# Designing a minibinder against RPABC3

## The target and its site

The target is RPABC3 from an unclassified Amoebophrya, a subunit shared by DNA-directed RNA polymerases I, II and III.

Target sequence: MPAAATSSSTNQTSAITEYGALMQPPNLLLEDVMTVSNVDHSRFDKVGRITLESQETSTKLEYDVYTELYPVEVGESLHIVMLKTLALGEKLESYAQHDKRVLGANIADKFGYVTYGTCYERSQKDGKTTVHISFGGLLMRATSEDTHLRGINLDDRVYCLVKKDDLVS

The binder is a 63-residue miniprotein with three strands and a helix.

Starting design: QKKYQIIVVELPNGRVIISAFFGGYESNIIFPKEKDPEKYEKIMEDFKEIAKEAFKRFLEERQ

Predicted complex (target, then binder):
């Protein structure tokens, strides 16, 4: 009997390449380790507008986080990842409507806080690019060199995935 | 047509998804489920109020 068993190696390769494809361009929009330089609760008492500054680039984020749920303090290091999709293919129309088996077995499981939103403004000033993203009215403003934000365009849907990166504190 | 809507889904891995919908906009927050039931219920109610207020402010800022 001819060996269809070699197709098993194809399945292993597909699983490995699917994760790798998610964490590289064009799906990977931004990946950075950023330091919290400010937390402002004056706008909402259960939401912090956190200021994040890249440890390696000129990237700066101002990001509204539901800090009642996900506490963030000045001085913490956060691993920030922005992606177009959490899964390859077109099976995700809405996160709330997905089969819980699919949602529970994706890259978001590696992160402590995940938001999904829409880029509603993109501009350039003084050699820097700024993008504005709305996560249901909780906002992000990201400013950097254009090469770091080139993949985020007006009306794009984006995921922002956050985890603590404080192994040294 | 559609007004403000919130959907909560609990996942088998102990995480929770809260989704808010309004006028074609969707937002999602994914986080570990709070172990204290009373605190969990308060988190859900607080998110509903915060999401409504955040969306209201977003619309006002775009005028």
């Amino acid at each position: 009997m001819p060996a269809a068993a070699t197709s098993s190696s194809t399945n292993q390769t597909s699983a490995i390449t699917e994760y790798g494809a998610l964490m590289q361009p064009p799906n990977l929009l931004l990946e950075d380790v950023m330091t919290v330089s400010n937390v402002d609760h004056s706008r909402f008492d259960k939401v912090g507008r956190i200021t994040l500054e890249s440890q390696e680039t000129s990237t700066k984020l101002e990001y509204d986080v539901y800090t009642e749920l996900y506490p963030v303090e000045v001085g913490e290091s956060l691993h920030i990842v922005m992606l177009k999709t959490l899964a390859l293919g077109e099976k995700l129309e809405s996160y709330a409507q997905h089969d819980k088996r699919v949602l529970g077995a994706n890259i978001a499981d590696k992160f402590g806080y995940v938001t999904y939103g829409t880029c509603y403004e993109r501009s350039q000033k003084d050699g820097k690019t700024t993008v504005h993203i709305s996560f249901g009215g909780l906002l992000m403003r990201a400013t950097s060199e254009d090469t770091h934000l080139r993949g985020i365009n007006l009306d794009d849907r984006v995921y922002c995935l956050v985890k603590k990166d404080d192994l040294v504190s | 047509q559609k007004k403000y809507q919130i959907i909560v889904v609990e996942l088998p891995n102990g995480r929770v998804i809260i989704s808010a919908f309004f006028g074609g906009y969707e937002s999602n927050i994914i986080f570990p489920k709070e172990k204290d039931p009373e605190k969990y219920e308060k988190i859900m109610e607080d998110f509903k109020e915060i999401a409504k207020e955040a969306f209201k402010r977003f619309l006002e800022e775009r005028q």

The site centers on a target strand that includes Tyr113, Val114 and Tyr116. Nearby lies a largely nonpolar surface formed by Phe44, Val47, Tyr66, Leu69, Tyr120 and the stretch from Ser134 to Leu139, with charged residues such as Arg43, Lys46 and Asp109 around the site. The binder's third strand pairs with the target strand, its helix lies across the nonpolar surface, and its Asn13 and Arg15 reach target Asp109.

All structures and binding changes here are a model's predictions, not experimental observations. Each variant is made from the current lead, the best design so far, and compared with it. Replacements always refer to binder positions.

## The two ends of the helix

We begin with F31P+F58L. Binder Phe31, on the third strand, rests against target Leu69, while Phe58, late in the helix, sits among target Tyr120, Ser134, Gly137 and Leu139. Introducing the pair is predicted to lower binding. The model cannot place this variant reliably, so its contacts are unknown. Proline removes a backbone NH and fits poorly in strands, and leucine covers less surface than phenylalanine; either could be responsible.

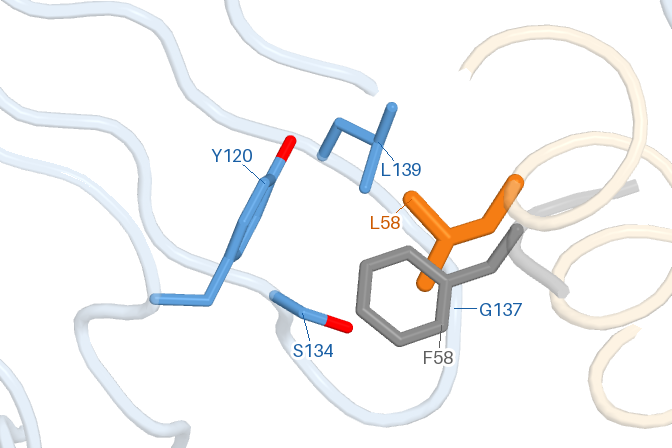
F58L beside target Tyr120, Ser134, Gly137 and Leu139, with the old side chain gray, the new one orange and target residues blue, as in all close-ups. Only one of the repeated predictions is pictured each time, with dashes for its possible hydrogen bonds; the discussion ignores those that don't recur across predictions.

S27F+F58Y changes the same helix position along with binder Ser27, a third-strand residue touching target Phe135. Once these are introduced, the predicted interaction weakens, and again no dependable binding mode emerges. A ring at 27 may crowd the strand pairing, or the added hydroxyl at 58 may lack a partner.

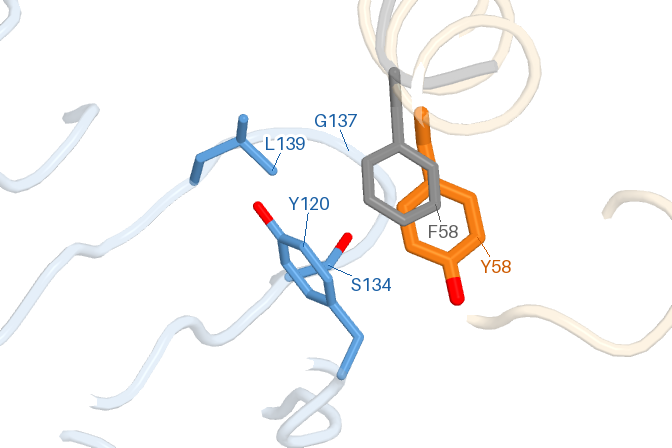
F58Y with target Tyr120, Ser134, Gly137 and Leu139.

I43L acts early in the helix, where binder Ile43 touches target Leu69 and makes a backbone hydrogen bond to target Tyr66. The replacement improves predicted binding and becomes the current lead. Leu43 keeps those interactions and now also lies against target Tyr66 and Glu68. Binder Ile50 and Ala54 gain contact with target Phe44, although the salt bridge from binder Glu61 to target Arg43 is lost. Leucine branches farther from the backbone and favors helices more than isoleucine does, which plausibly helps the helix settle.

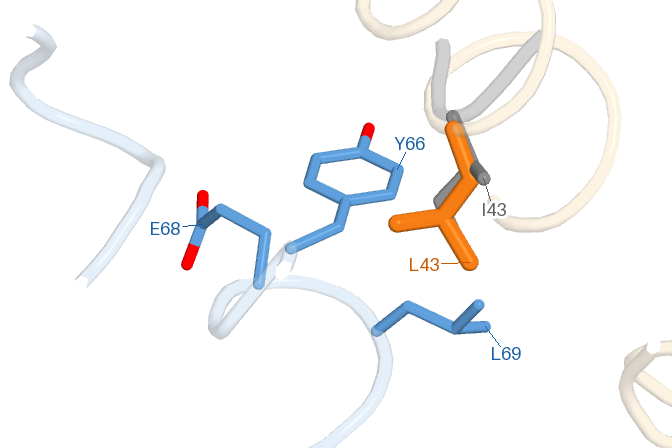
I43L with target Tyr66, Glu68 and Leu69.

L43M+R57Y replaces that leucine, set against target Tyr66, Glu68 and Leu69, together with binder Arg57. This helix arginine touches target Phe44 and hydrogen-bonds to the backbone of target Arg43, despite their like charges. With both replacements, the modelled association seems to deteriorate, and the binder's placement becomes uncertain. Flexible methionine may fit less snugly, or tyrosine may fail to reproduce the arginine's polar contact.

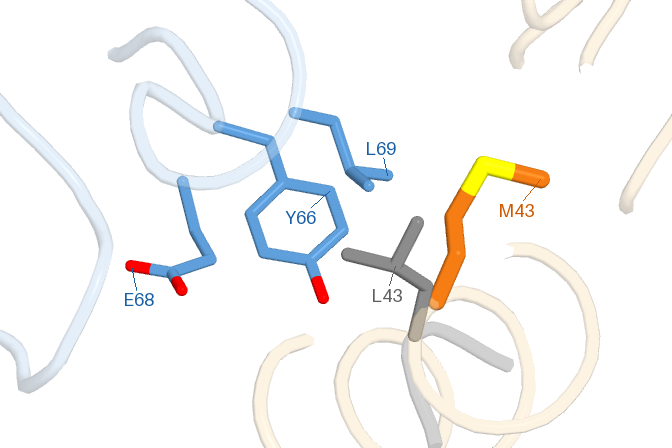
L43M with target Tyr66, Glu68 and Leu69.

## The third strand and the middle of the helix

Y25Q+N28Q alters two third-strand residues. Binder Tyr25 has no persistent target contact, while Asn28 lies against target Tyr116 and shares a backbone hydrogen bond with it. Predicted affinity is greatly improved, and this variant becomes the current lead. Gln25 also stays clear of the target, Gln28 keeps the same interactions, and binder Glu26 loses a salt bridge to target Arg157. The contacts do not explain so large a gain. Glutamine generally suits a strand better than asparagine, but we cannot assign the credit to either replacement.

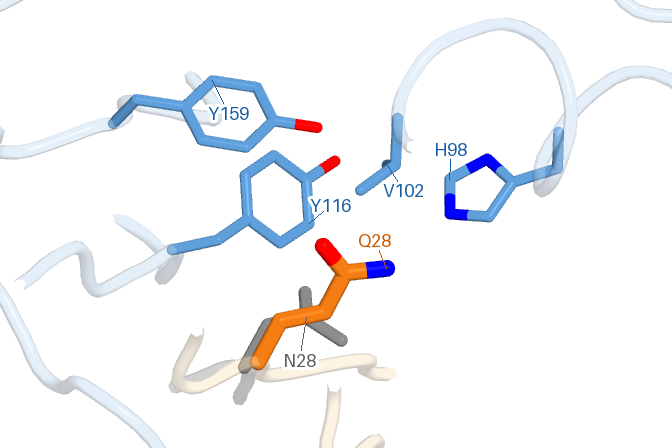
N28Q with target His98, Val102, Tyr116 and Tyr159.

In Q28R+A54D, binder Gln28 is the residue paired with target Tyr116, and Ala54 is a small helix residue facing target Phe44, Gly137 and Leu138. The prediction is much weaker binding than the current lead's. No trustworthy complex is obtained. Burying aspartate against a nonpolar surface is a likely cost, because its charge must give up water, though the long arginine could also interfere.

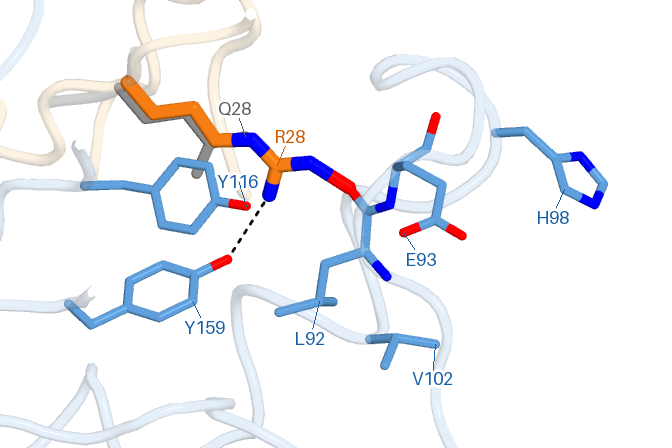
Q28R with target Leu92, Glu93, His98, Val102, Tyr116 and Tyr159.

I50L+R57F stays on the helix. Binder Ile50 contacts target Lys46, Val47 and Tyr66, and Arg57 meets target Phe44 and the backbone of target Arg43. Introducing these replacements is expected to lower binding sharply. Leu50 touches target Phe44, Val47 and Tyr66 but leaves Lys46. Phe57 only grazes target Arg43, losing both the hydrogen bond and the Phe44 contact, and other contacts shift along the interface. Those losses at 57 are a plausible cause, though the altered shape at 50 may contribute.

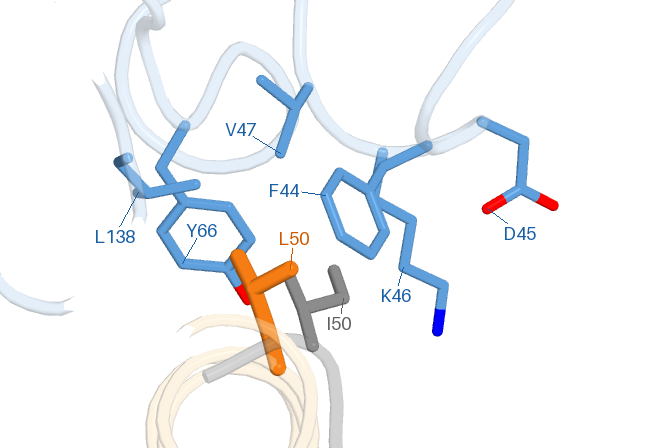
I50L with target Phe44, Asp45, Lys46, Val47, Tyr66 and Leu138.

Q25I changes only binder Gln25, which has no lasting contact with the target. Once it is introduced, the computed interaction weakens greatly. Ile25 just brushes target Thr118, while binder Glu26 gains a salt bridge to target Arg101 and Ser27 a hydrogen bond to the backbone of target Gly136. These gains do not account for the result. Since both tyrosine and isoleucine belong to poorer designs than glutamine, this position may favor a flexible, polar side chain.

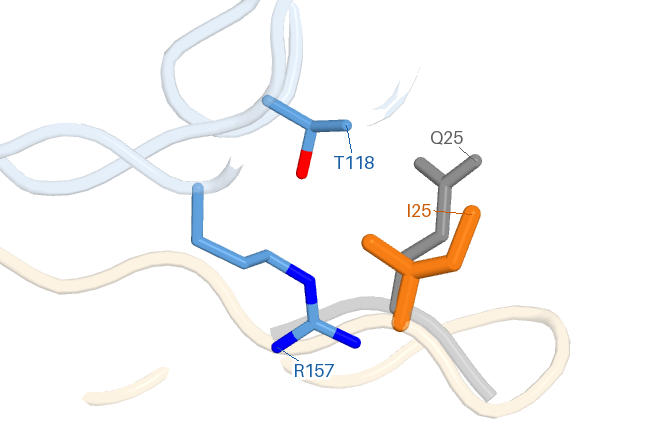
Q25I with target Thr118 and Arg157.

## The rim and the helix's contact face

F31Y+R62T involves binder Phe31, against target Leu69, and Arg62, at the helix's end against target Tyr120. The pair markedly weakens predicted binding. Both new residues retain those partners, and binder Ser27 gains a hydrogen bond to the backbone of target Gly136, so the contacts offer little explanation. The tyrosine hydroxyl may be awkward in a nonpolar setting, or threonine may destabilize the helix end.

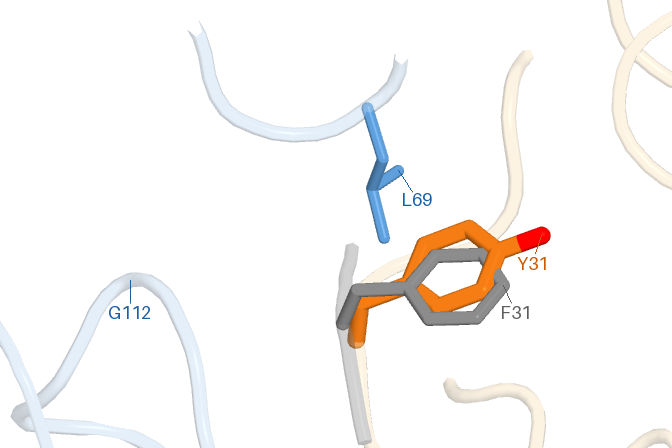
F31Y with target Leu69 and Gly112.

I7Y+R62F again replaces the arginine beside target Tyr120, this time with binder Ile7, a first-strand residue with no regular target contact. With this pair, the predicted association seems to deteriorate. Phe62 still touches target Tyr120 and Tyr7 remains off the interface, but binder Leu11 loses target Leu103. A larger residue at 7 might disturb the binder's own sheet, although the effect of Phe62 cannot be separated out.

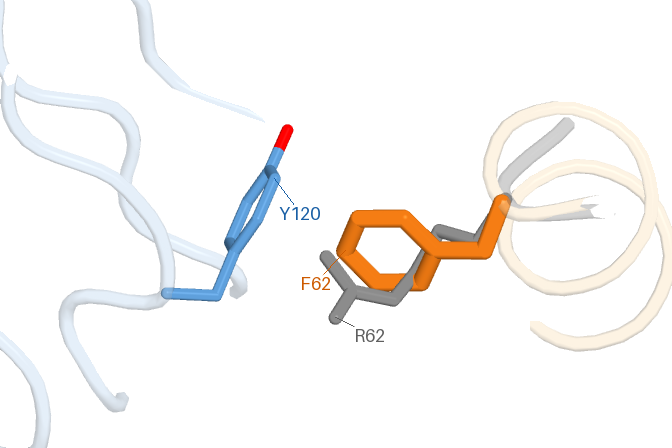
R62F with target Tyr120.

A54S adds one hydroxyl to binder Ala54, which faces target Phe44, Gly137 and Leu138. Predicted affinity is severely compromised. Ser54 keeps these neighbors and even hydrogen-bonds to the backbone of target Gly136, while binder Leu43 loses its side-chain contact with target Tyr66. The new bond probably fails to repay the cost of burying a polar group, and serine is also less favorable in a helix. This fits the earlier result with aspartate here.

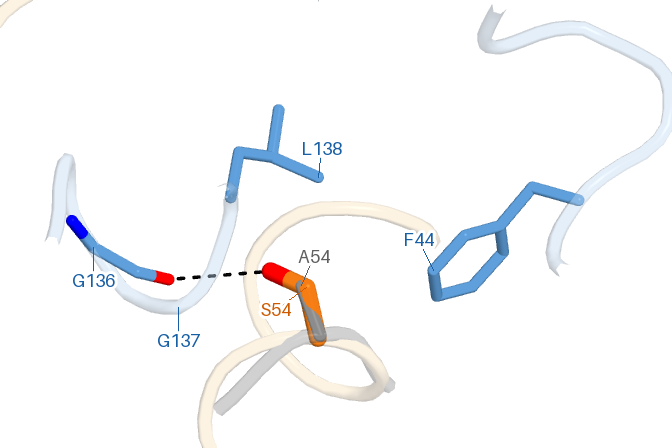
A54S with target Phe44, Gly136, Gly137 and Leu138.

N13D+F58L combines a loop position with a helix position. Binder Asn13 hydrogen-bonds to target Asp109, and Phe58 occupies its patch by target Tyr120 and Leu139. The model calls binding greatly weakened relative to the current lead and cannot settle on an arrangement. Asp13 would bring one negative charge up to another. Leucine at 58 has now appeared in two weaker variants, but never alone.

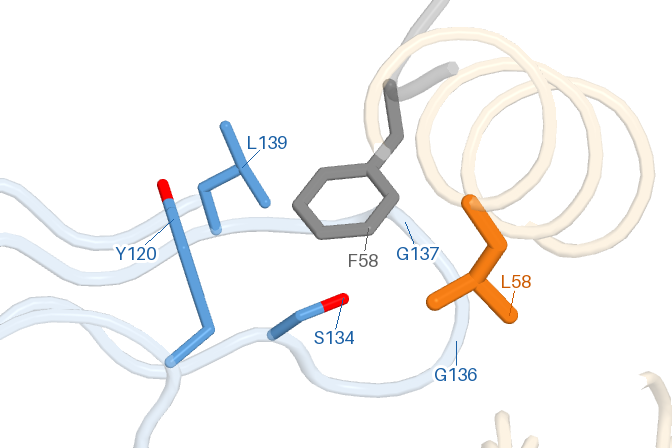
F58L, with the variant laid onto the earlier design's pose, beside target Tyr120, Ser134, Gly136, Gly137 and Leu139.

P32E+A51E changes two lightly engaged residues: binder Pro32 on the third strand skims target Gly112, and Ala51 in the helix skims target Gly136. Introducing both is predicted to lower binding substantially, leaving the complex poorly defined. A light contact need not mean spare room. Facing a glycine can put a side chain close to the target backbone, where a long, charged glutamate may not fit.

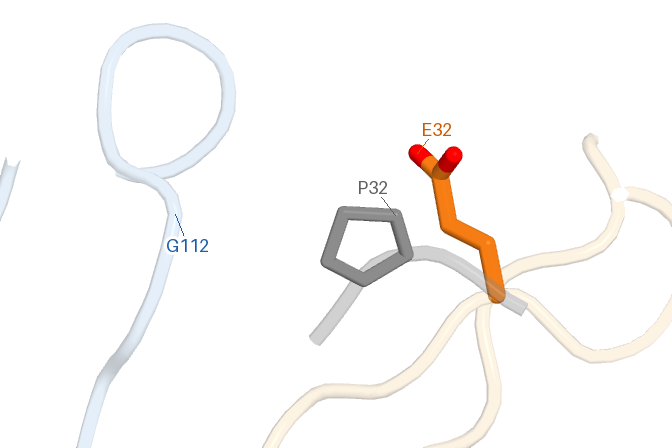
P32E with target Gly112.

## Around target Tyr66 and the binder's sheet

F47Y adds a hydroxyl to binder Phe47, a helix residue lying against target Tyr66. Once it is introduced, the predicted interaction persists essentially unaltered, and the current lead is kept. Tyr47 holds the same contact. Binder Pro32 gains target Leu69, while Leu11 and Leu43 lose contacts with target Leu103 and Tyr66, respectively. The ring appears to do the work here, with the hydroxyl tolerated.

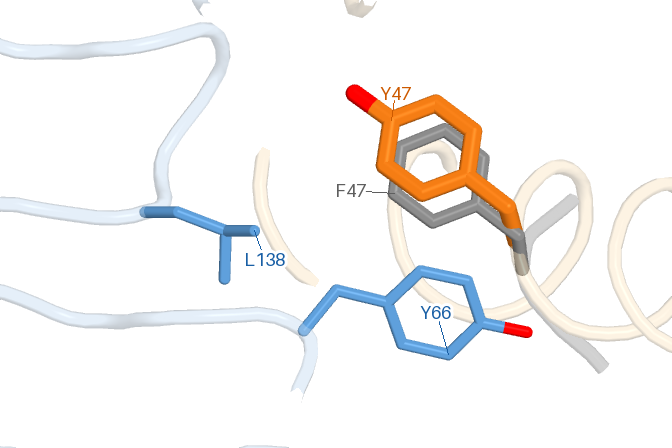
F47Y with target Tyr66 and Leu138.

F21L replaces binder Phe21, a second-strand residue without a consistent target partner. It weakens predicted binding. Leu21 has no such partner either, and the only contact change is a new hydrogen bond from binder Ser27 to the backbone of target Gly136. The interface does not explain the decline; perhaps the ring supports the binder's own fold.

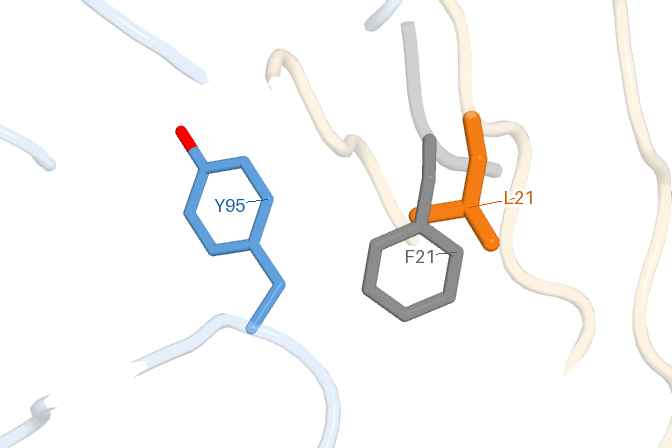
F21L with target Tyr95.

I29L+D46N spans strand and helix. Binder Ile29 touches target Tyr113 and Thr115, and binder Asp46 forms a salt bridge with target Lys46. With these replacements, the modelled association seems to improve, and the variant becomes the current lead. Leu29 keeps only target Tyr113. Asn46 still touches target Lys46 and now hydrogen-bonds to target Glu68. Binder Lys42 is no longer close to the like charge of target Lys46, though binder Leu43 loses side-chain contact with target Tyr66. A neutral amide may suit a spot between opposite charges better than an acid does, but Leu29 could share the credit.

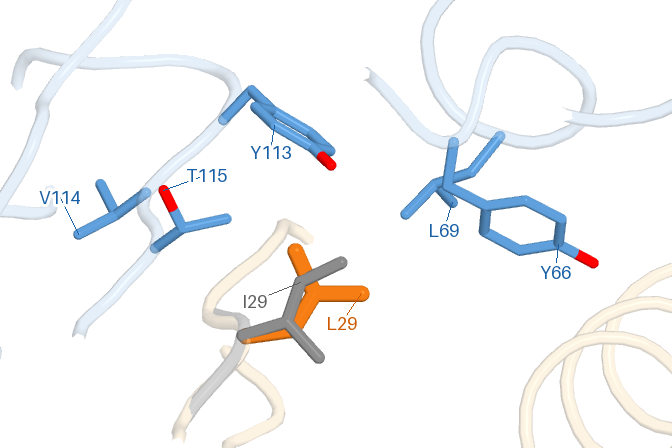
I29L with target Tyr66, Leu69, Tyr113, Val114 and Thr115.

## Charged contacts and their nonpolar neighbors

E26S+F58I replaces binder Glu26, which forms a salt bridge with target Arg101 and lies against target Tyr116, along with Phe58 in the patch by target Tyr120. Predicted affinity is heavily compromised, and the model finds no convincing placement. Serine cannot make the salt bridge, and isoleucine lacks the broad, flat face of phenylalanine. Either loss could matter.

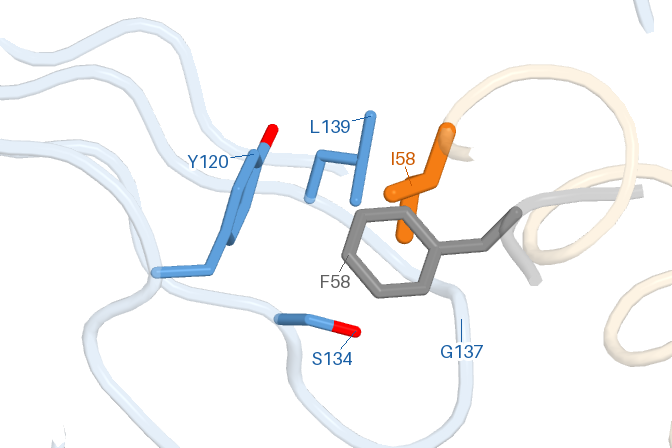
F58I with target Tyr120, Ser134, Gly137 and Leu139.

F21S+I50V shrinks two side chains. Binder Phe21 makes no steady contact with the target, whereas Ile50 touches target Phe44, Lys46, Val47 and Tyr66. The computed verdict is weaker binding than the current lead's. Val50 no longer reaches target Val47, and Ser21 stays off the interface. Binder Ile17 and Leu29 pick up target Leu103 and Leu69, and binder Arg57 draws away from target Arg43. The shorter valine may leave a gap, but losing the ring at 21 was already unfavorable with leucine.

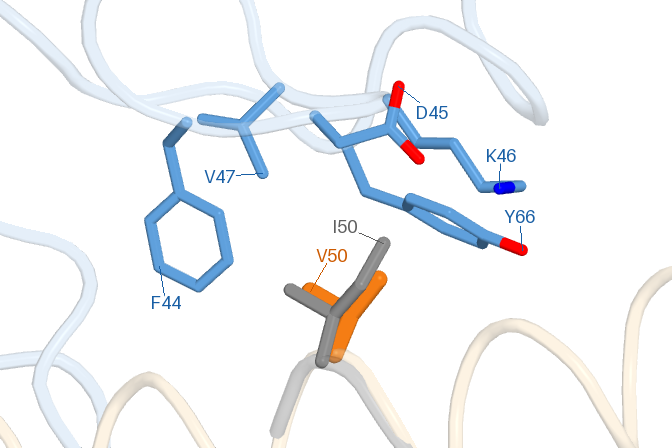
I50V with target Phe44, Asp45, Lys46, Val47 and Tyr66.

N13K+R57K introduces two lysines. Binder Asn13 hydrogen-bonds to target Asp109, and Arg57 rests on target Phe44 near target Arg43. Introducing the pair is expected to lower binding. Lys13 forms a salt bridge with target Asp109, but Lys57 loses Phe44 and remains close to the positive Arg43. Among other shifts, binder Phe47 loses its backbone hydrogen bond to target Tyr66. An exposed salt bridge often contributes little, and arginine's flat guanidinium group may suit the neighboring ring better than lysine's amine.

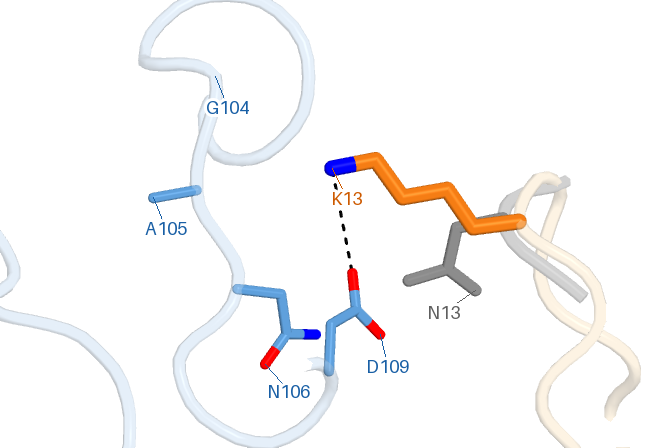
N13K with target Gly104, Ala105, Asn106 and Asp109.

## What this target wants from a binder

The best design overall carries Y25Q+N28Q+I29L+I43L+D46N. Its interface is modelled with confidence, and its predicted binding is far better than that of the starting design.

Final design: QKKYQIIVVELPNGRVIISAFFGGQESQLIFPKEKDPEKYEKLMENFKEIAKEAFKRFLEERQ

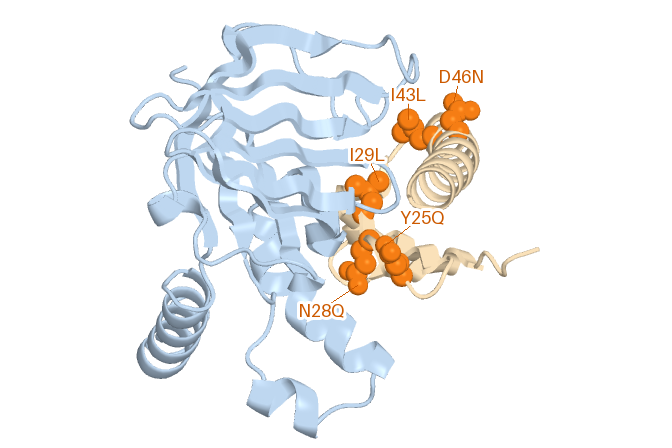
The whole final complex, with the target pale blue, the binder pale orange and the side chains that differ from the start as orange spheres.

The predictions favor a binder strand paired through the backbones of Gln28 and Ile30 with target Tyr116 and Val114. Leu29 and Phe31 cover target Tyr113 and Leu69, and the polar Gln25 is preferred to isoleucine even without a steady contact. At the edges, binder Glu26 meets target Arg101, and Asn13 and Arg15 engage target Asp109.

Along the binder's helix, they favor leucine at 43, an aromatic ring at 47, isoleucine at 50 and alanine at 54. The best design also has a neutral amide at 46, between target Lys46 and Glu68, arginine at 57 against target Phe44, and phenylalanine at 58 in the patch by target Tyr120. Every variant that changes 57 or 58 is predicted to bind less well, although each carries another replacement, so those preferences are less certain than the ones at 43 and 54.

The predictions argue against polar groups at binder position 54, against losing the ring of Phe21 and, more tentatively, against long charged residues at 32 and 51, which face target glycines. Across this site they favor close fit and a well-supported binder fold over simply adding hydrogen bonds or salt bridges.